# Trials of a minibinder against a bdelloid 2'-5' RNA ligase family protein

The target is a 2'-5' RNA ligase family protein from Bdelloidea, or possibly one domain of it.

Target sequence: MKLKEDILPFNHEFFIRVGQAFPLLNIFRVINEELQSCCNFNTFSSDNNRSNPIAEYPHLTVLDLRNAHFDYVEQFLNETKTYLPCLTELTVFYTNLRIATENFTREETRRNCAKVKQLFIVIPLVHSKDFYLYFPSL

Starting binder sequence: HVPPARPRVDLGGFIFTAEVDGDELTITERVLPDANYPAFPEVEEEFLQRTIRMARDYAAARERAARQ

The two are predicted to dock like this:
């Protein structure tokens, strides 16, 4: 069995088309229901930089990427790919936020985050034996 | 009331749904462990068009209900 490198179903053009189809979109949630720690899909699909158009979401205020694949986090936070002038609430997995912002130093991801007033960061729980002693009925 | 039509695509272990509620769009994706990963440009377009149609139908139904 062979896996293609472009395994993500939604690419940059898809998000451009969604922004055009829903010009008044206020809340956008992208949910990946696969929360398996043992299955890593290739997160470094970097061969789609031929497009100059930007996905525009001029009225989007709430973006929920808590379970989204890293490439979607990169798509939305990178100002060269997506324009989010009104974004005030962001939900995101911490590790994805750290990688996409290059430890909060990357200028290309700064602009879309600048007006965020409510940041909800999801951090994976690390389970130890002491944790289960405290919650023995789990 | 009008129940929303939910676009759904099942492609060899890839399951996609979309839900539109006014100004809110939720796209859900699930990848099963043994999924085959082909490229699906035609599926993406069909999924988008069905999602757009659902949004239009939902808005029209809400407007009709508000008049009655």

Every structure here is computed, and every verdict on binding comes from a predicted score for the interface rather than from a measurement.

## Trial 1: Val9Ala and Glu19Val

With Val9Ala and Glu19Val, the binder scores below the starting design. The two positions lie in its first and second strands, and neither holds a steady contact with the target beforehand. The variant has no reliable pose, so contacts cannot explain the drop, and both swaps are discarded.

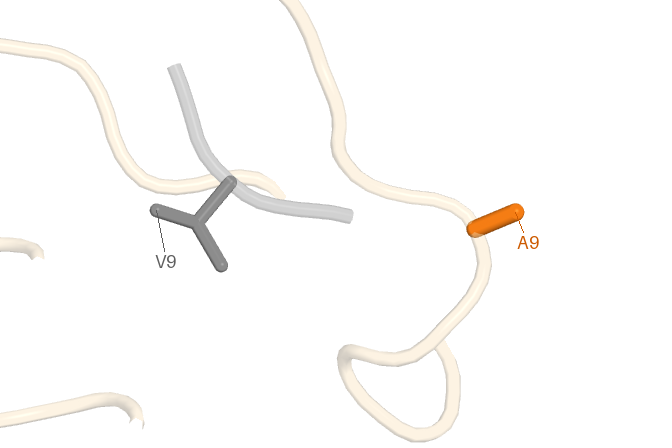
Val9Ala, overlaid on the earlier pose, with the old side chain gray, the new one orange and no target residue (blue in these close-ups) near enough to draw. These views use one predicted model apiece and draw its polar contacts as dashes; some don't hold up in repeat predictions, and the text doesn't count them.

## Trial 2: Asp23Ile and Pro38Glu

Asp23Ile and Pro38Glu give what is expected to be a weaker binder. Asp23, in the loop before the binder's third strand, rests on target Asn26 and forms backbone hydrogen bonds with target Asn26 and Ile27. Pro38, in the helix, has no steady contact. Branched isoleucine may suit a turn less well than aspartate, but the variant's placement is too uncertain to tell. The starting sequence remains the working design.

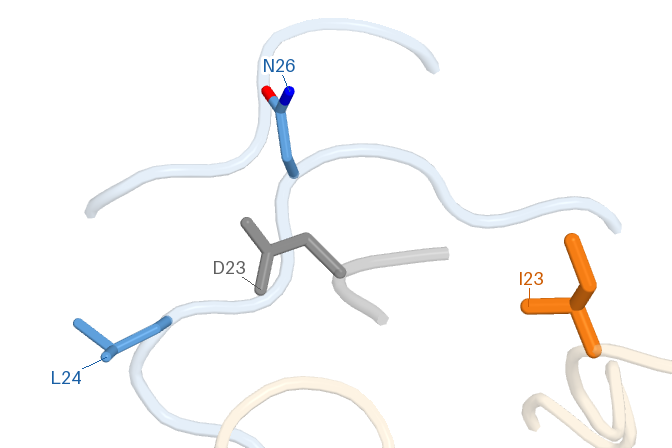
Asp23Ile, superimposed on the earlier pose beside target Leu24 and Asn26.

## Trial 3: Phe14Tyr and Glu29Gln

The variant carrying Phe14Tyr and Glu29Gln scores far above the working design. Binder Glu29, in the third strand, pairs through its backbone with target Ile31 and Glu33. Gln29 keeps that pairing, packs against target Phe10, and adds hydrogen bonds to target Asn32, Tyr72 and the backbone of Leu8. Glutamine is about the size of glutamate, but its neutral amide can donate hydrogen bonds as well as accept them, and is easier to bury beside an aromatic ring.

Position 14, in the second strand, merely goes from grazing target Ile7 to grazing Leu8. Elsewhere, binder Thr28 and Arg30 gain packing on target Ile31 and Glu33 respectively, binder Ile52 shifts from target Ala21 to Arg17, and binder Tyr37 leaves target Ile7. The contacts point toward Gln29, though the trial does not separate the swaps. Both enter the working design.

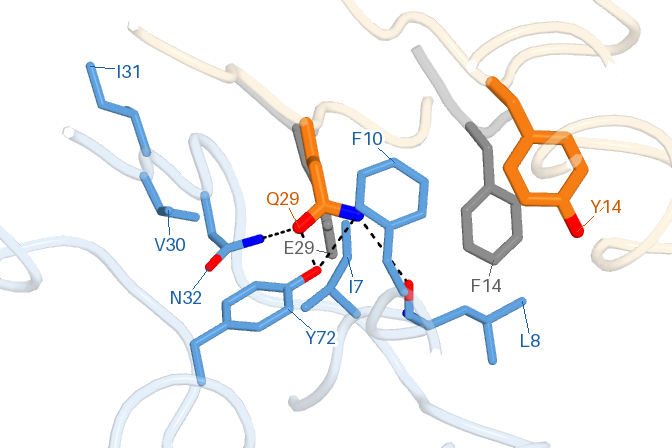
Glu29Gln and Phe14Tyr, with target Ile7, Leu8, Phe10, Val30, Ile31, Asn32 and Tyr72.

## Trial 4: Gln29Trp, Arg30Leu and Glu44Met

Combining Gln29Trp, Arg30Leu and Glu44Met produces a binder expected to be much weaker. Trp29 keeps the backbone pairing and spreads over target Pro9, Phe10, Val30, Ile31, Asn32 and Tyr72, but loses glutamine's side-chain hydrogen bonds. Leu30 lies against target Glu33 and Glu34, with no positive charge to offer them. In the helix, Met44 packs on target Pro9 and Phe10 but gives up Glu44's hydrogen bond to the target Asn11 backbone. Added hydrophobic contact apparently fails to repay the lost polar interactions, and none of the swaps is kept.

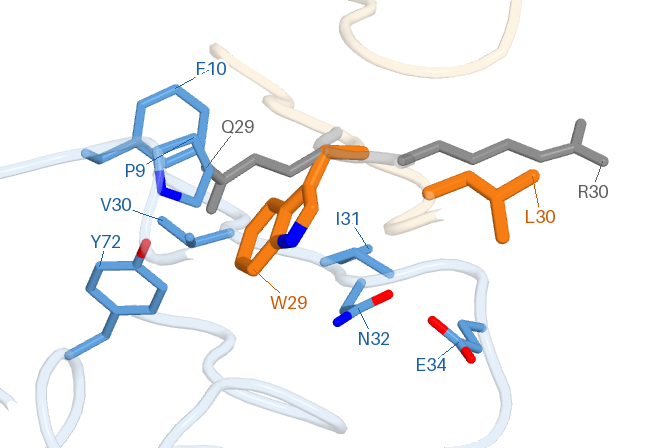
Gln29Trp and Arg30Leu among target Pro9, Phe10, Val30, Ile31, Asn32, Glu34 and Tyr72.

## Trial 5: Tyr14Phe, Gln29Glu and Glu63Ala

Tyr14Phe, Gln29Glu and Glu63Ala together score far below the working design. The first two undo trial 3, while the third alters a helix position with no steady target contact. Glutamate cannot donate a hydrogen bond to the target Leu8 backbone, which may contribute, but there is no dependable pose in which to check. All three are dropped.

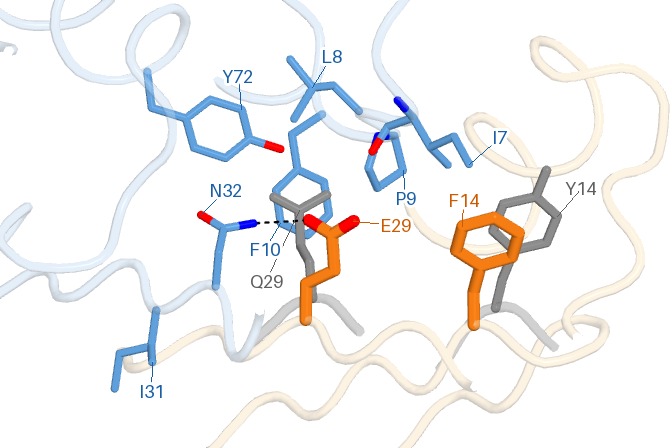
Gln29Glu and Tyr14Phe near target Ile7, Leu8, Pro9, Phe10, Ile31, Asn32 and Tyr72.

## Trial 6: Gln29Met, Phe47Trp and Leu48Arg

A much weaker binder is expected from Gln29Met, Phe47Trp and Leu48Arg. In the working design's helix, Phe47 packs on target Phe10 and Phe14, and Leu48 on target Phe14 and Arg17. The swaps remove the amide at 29, enlarge a ring in a packed site, and put a positive charge near the target's arginine. Any of these could hurt, and the variant cannot be placed with confidence. It is set aside.

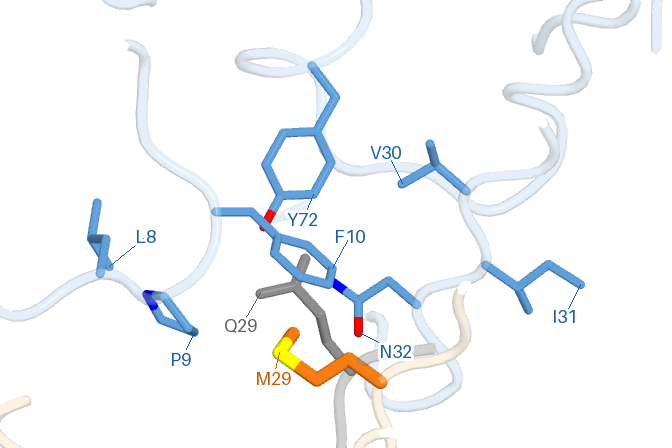
Gln29Met, with target Leu8, Pro9, Phe10, Val30, Ile31, Asn32 and Tyr72.

## Trial 7: Glu63Ala

On its own, Glu63Ala scores far below the working design. The variant has no trustworthy pose, although binder Glu63 makes no steady target contact and alanine normally suits a helix. The interface offers no explanation, and the swap is not kept. This also means that the drop in trial 5 cannot be pinned on position 14 or 29.

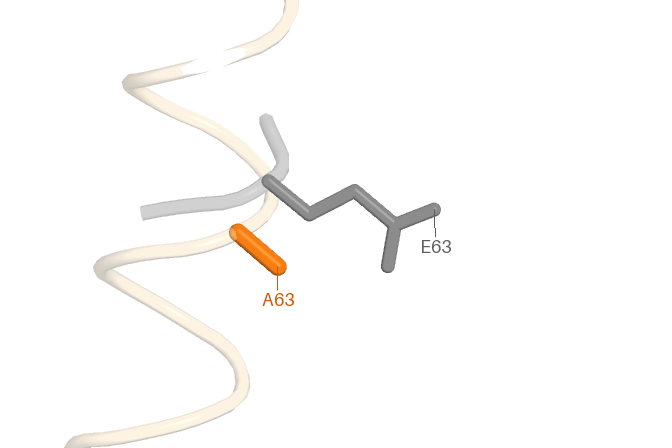
Glu63Ala, laid over the earlier pose, with no target residue in range.

## Trial 8: Arg30Leu, Phe47Met and Ala55Glu

With Arg30Leu, Phe47Met and Ala55Glu, the binder is expected to be far weaker. Binder Ala55 sits in the helix against target Ala21 and Phe22, a nonpolar spot that seems ill suited to a larger, charged glutamate. The other swaps remove a positive charge beside target Glu33 and a ring from target Phe10 and Phe14. With no credible pose to distinguish these effects, the working design stands.

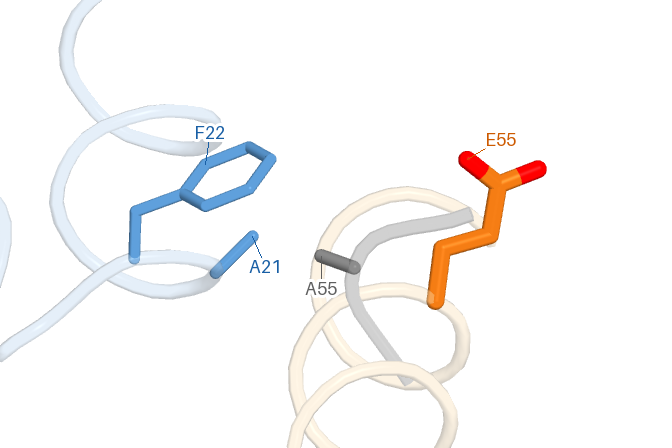
Ala55Glu, overlaid on the earlier pose next to target Ala21 and Phe22.

## Trial 9: Asp23Val, Val31Asn and Pro33Asp

The trio Asp23Val, Val31Asn and Pro33Asp scores far below the working design. Binder Val31, in the third strand, only brushes target Ile7 and Glu34, and Pro33, in the following loop, brushes target Lys2. As in trial 2, a branched residue replaces Asp23 and the pose becomes uncertain. The loop's shape may be sensitive, but the companion swaps leave that open. None is carried forward.

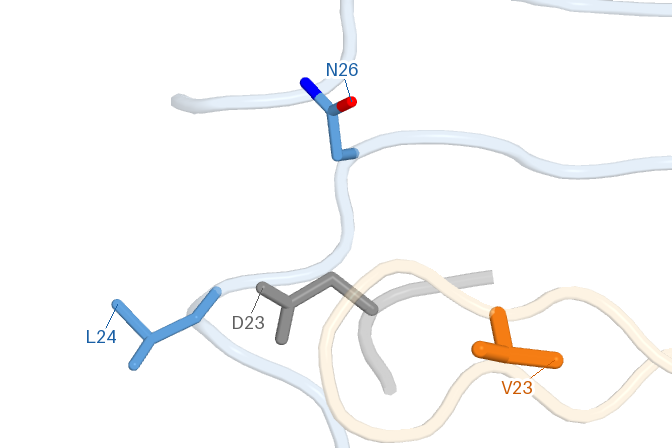
Asp23Val, superimposed on the earlier pose near target Leu24 and Asn26.

## Trial 10: Tyr37Pro

Tyr37Pro yields what is expected to be a much weaker binder. Neither side chain at this helix position contacts the target steadily, and the only loss is the packing of binder Ala55 on target Ala21. Proline restricts the backbone and might shift the helix, but the contacts hardly account for so large a fall. Tyr37 stays.

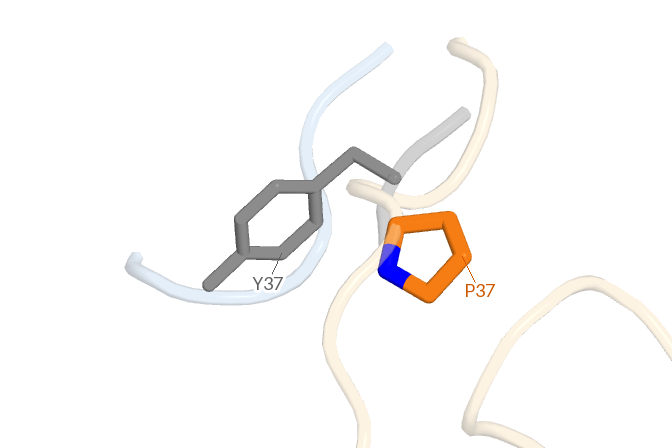
Tyr37Pro, with the old binder laid onto the new pose and no target residue close enough to show.

## Trial 11: Leu11Arg

The single swap Leu11Arg scores above the working design. This first-strand position has no steady target contact before or after. In the third strand, however, binder Thr26 gains a hydrogen bond to target Arg29, and binder Ile27 gains packing on target Phe10. The benefit appears indirect, perhaps a small adjustment in how the sheet sits. Arg11 joins the working design.

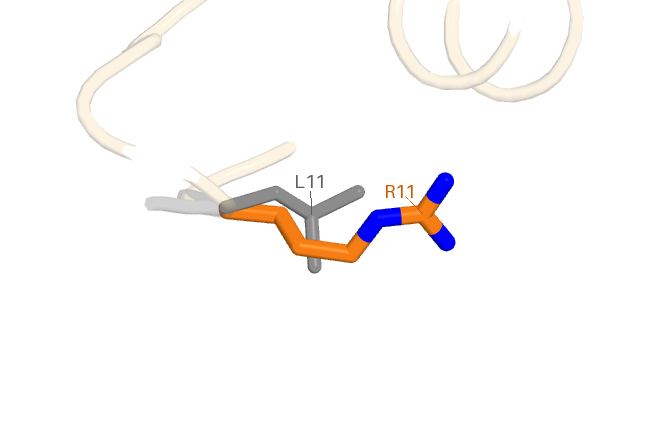
Leu11Arg, with no target residue nearby.

## Trial 12: Pro7Ala, Ala60Glu and Glu63Ala

A stronger binder is expected when Pro7Ala, Ala60Glu and Glu63Ala are made together. Position 7 is in the first strand and the others are in the helix, all without steady target contacts. Binder Phe40 gains packing on target Phe10 while binder Ile27 loses it, an exchange that does not clearly explain the gain.

Glu63Ala scores poorly in trial 7, so its effect evidently depends on the surrounding sequence. Glu60 might make up for the charge removed one helical turn away, though this is untested. All three swaps pass into the working design.

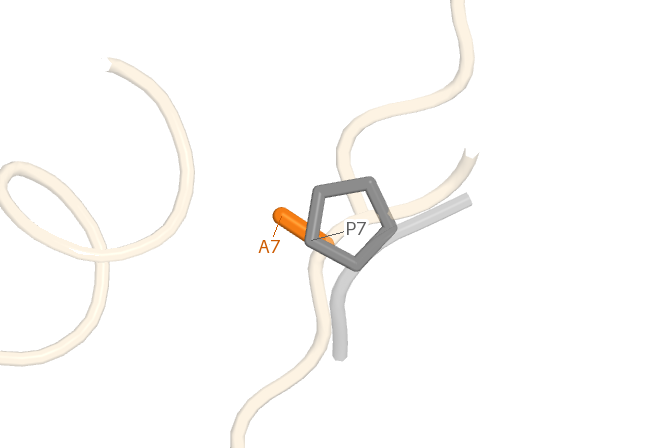
Pro7Ala, with no target residue within drawing range.

## Trial 13: Phe16Leu, Gln29Lys and Tyr37Pro

Phe16Leu, Gln29Lys and Tyr37Pro score below the working design. Lys29 keeps the strand pairing and the hydrogen bond to the target Leu8 backbone, but loses those to target Asn32 and Tyr72. Unlike an amide, its amino group can only donate. In the second strand, Leu16 scarcely reaches target Phe10, on which binder Phe16 packs, and Pro37 gives up the contact Tyr37 now makes with target Leu8.

Binder Phe40 also leaves target Leu8 and Phe10, and binder Thr26 loses its hydrogen bond. These losses seem to outweigh the gains, which include a salt bridge from binder Arg30 to target Glu33. The swaps are discarded.

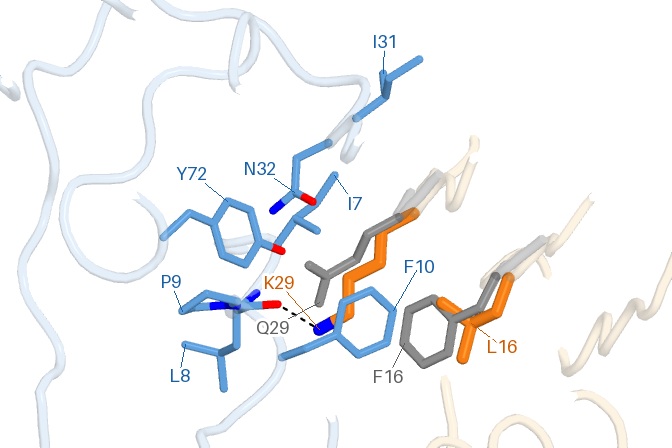
Gln29Lys and Phe16Leu, with target Ile7, Leu8, Pro9, Phe10, Ile31, Asn32 and Tyr72.

## Trial 14: Arg30Leu and Ile52His

The pair Arg30Leu and Ile52His is expected to make a weaker binder. Leu30 still packs on target Glu33 and Glu34, but cannot form the salt bridge that Arg30 now makes with Glu34. In the helix, His52 keeps isoleucine's contact with target Arg17, adds a hydrogen bond to its backbone and reaches target Ala21. Binder Thr26 again loses its hydrogen bond. The missing charge pair is a plausible cause, although Arg30Leu is never tried alone. Neither swap is retained.

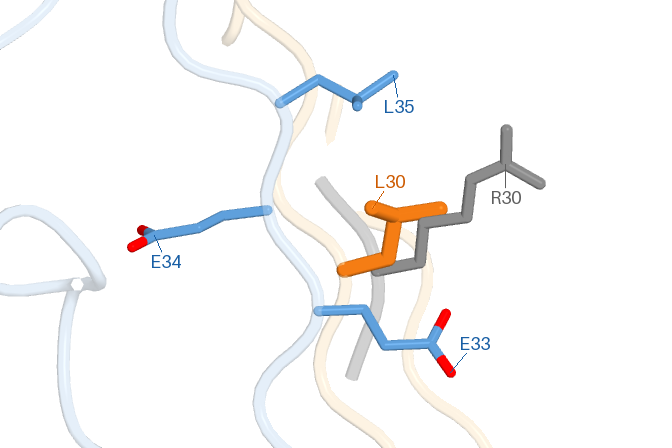
Arg30Leu beside target Glu33, Glu34 and Leu35.

## Trial 15: Leu25Val, Ile27Leu and Glu44Lys

With Leu25Val, Ile27Leu and Glu44Lys, the design scores below the working design. Both third-strand swaps preserve the backbone pairing. Val25 meets the same target residues as the leucine it replaces (Phe22, Leu25 and Phe28), and Leu27 adds target Phe10 and Phe15 to Phe14 and Phe28.

Lys44, by contrast, loses glutamate's packing on target Phe10 and its hydrogen bond to the target Asn11 backbone, plausibly because lysine cannot serve as an acceptor. Binder Phe40 leaves target Phe10, and the hydrogen bond from binder Thr26 disappears. The losses center on the helix, but blame cannot be assigned to one swap. The working design is unchanged.

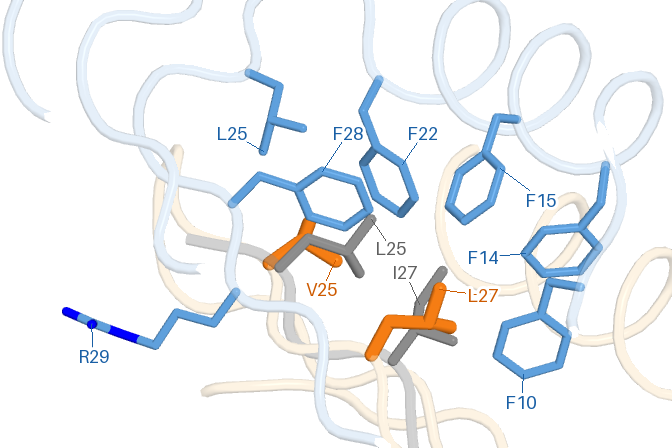
Ile27Leu and Leu25Val against target Phe10, Phe14, Phe15, Phe22, Leu25, Phe28 and Arg29.

## Trial 16: Tyr14Phe and Glu42Arg

Tyr14Phe and Glu42Arg score about level with the working design. Neither binder position, in the second strand or the helix, has a steady target contact before or after. Unless the two effects cancel, the tyrosine hydroxyl matters little, which supports the inference that Gln29 drives the gain in trial 3. The working design keeps Tyr14 and Glu42.

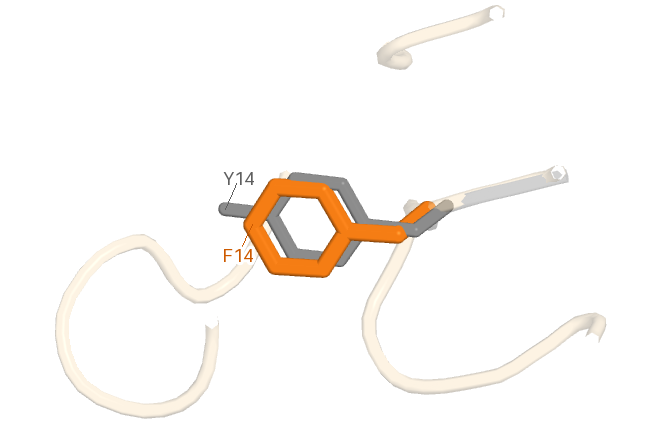
Tyr14Phe, with no target residue close enough to appear.

## Trial 17: Asp23Glu, Arg30Pro and Ile52Val

Asp23Glu, Arg30Pro and Ile52Val result in a binder expected to be far weaker. Proline at 30 removes the salt-bridge partner of target Glu34 and could distort the pairing strand, since it lacks a backbone NH. Glu23 lengthens the side chain beside target Asn26, and Val52 shortens the one on target Arg17. No reliable pose emerges, so these remain possible causes only, and the swaps are dropped.

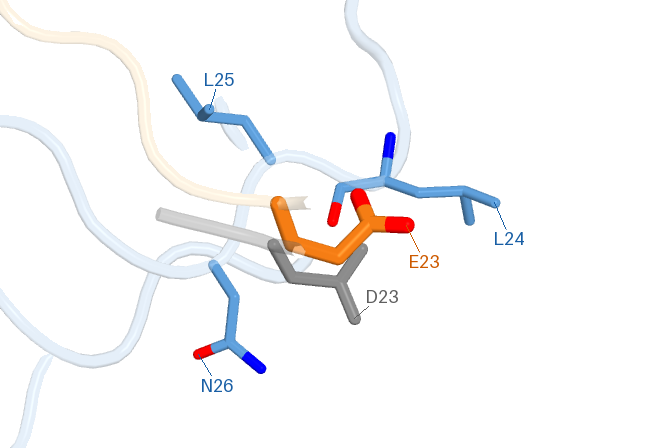
Asp23Glu near target Leu24, Leu25 and Asn26.

## The final design

The best design is the one from trial 12, carrying Pro7Ala, Leu11Arg, Phe14Tyr, Glu29Gln, Ala60Glu and Glu63Ala. It scores far above the start, and its interface is predicted with confidence.

Final binder sequence: HVPPARARVDRGGYIFTAEVDGDELTITQRVLPDANYPAFPEVEEEFLQRTIRMARDYAEARARAARQ

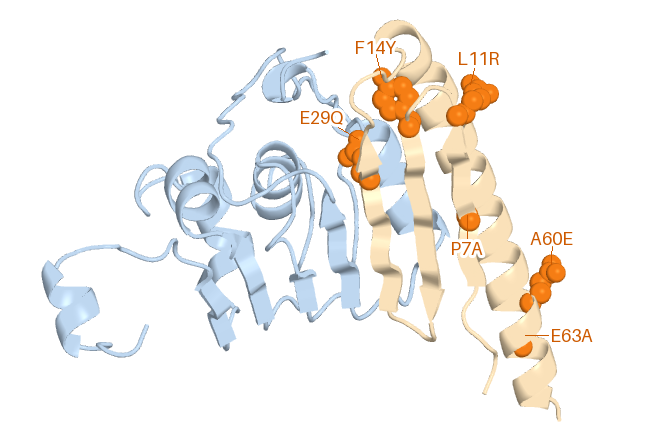
The final complex, with the target pale blue, the binder pale orange and the side chains that differ from the start as orange spheres.

## What this target wants from a binder

The predictions favor a binder strand that pairs, through the backbones of positions 23, 25, 27 and 29, with the target from Asn26 to Glu33. At 29 they favor glutamine, whose neutral amide links target Leu8, Asn32 and Tyr72. Binder Glu24 and Thr26 supply polar partners for target Arg29, and binder Arg30 a positive charge for target Glu34.

Beside that strand, the favored designs cover the target's aromatic residues with hydrophobic side chains. Binder Phe16, Phe40 and Phe47 meet target Phe10, while binder Ile27, Phe47 and Leu48 meet target Phe14. Binder Val20, Leu25, Met54 and the small Ala55 surround target Phe22. At the edge of this patch, binder Glu44 hydrogen-bonds to the target Asn11 backbone.

The predictions argue against proline at 37. More tentatively, since the swaps come in groups, they disfavor replacing Asp23, Gln29, Arg30, Glu44 or Phe47, or adding charge at 48 or 55. Extra packing at the expense of hydrogen bonds is not rewarded. Positions away from the interface can also move the predictions in either direction, so each such swap needs judging in the sequence that will carry it.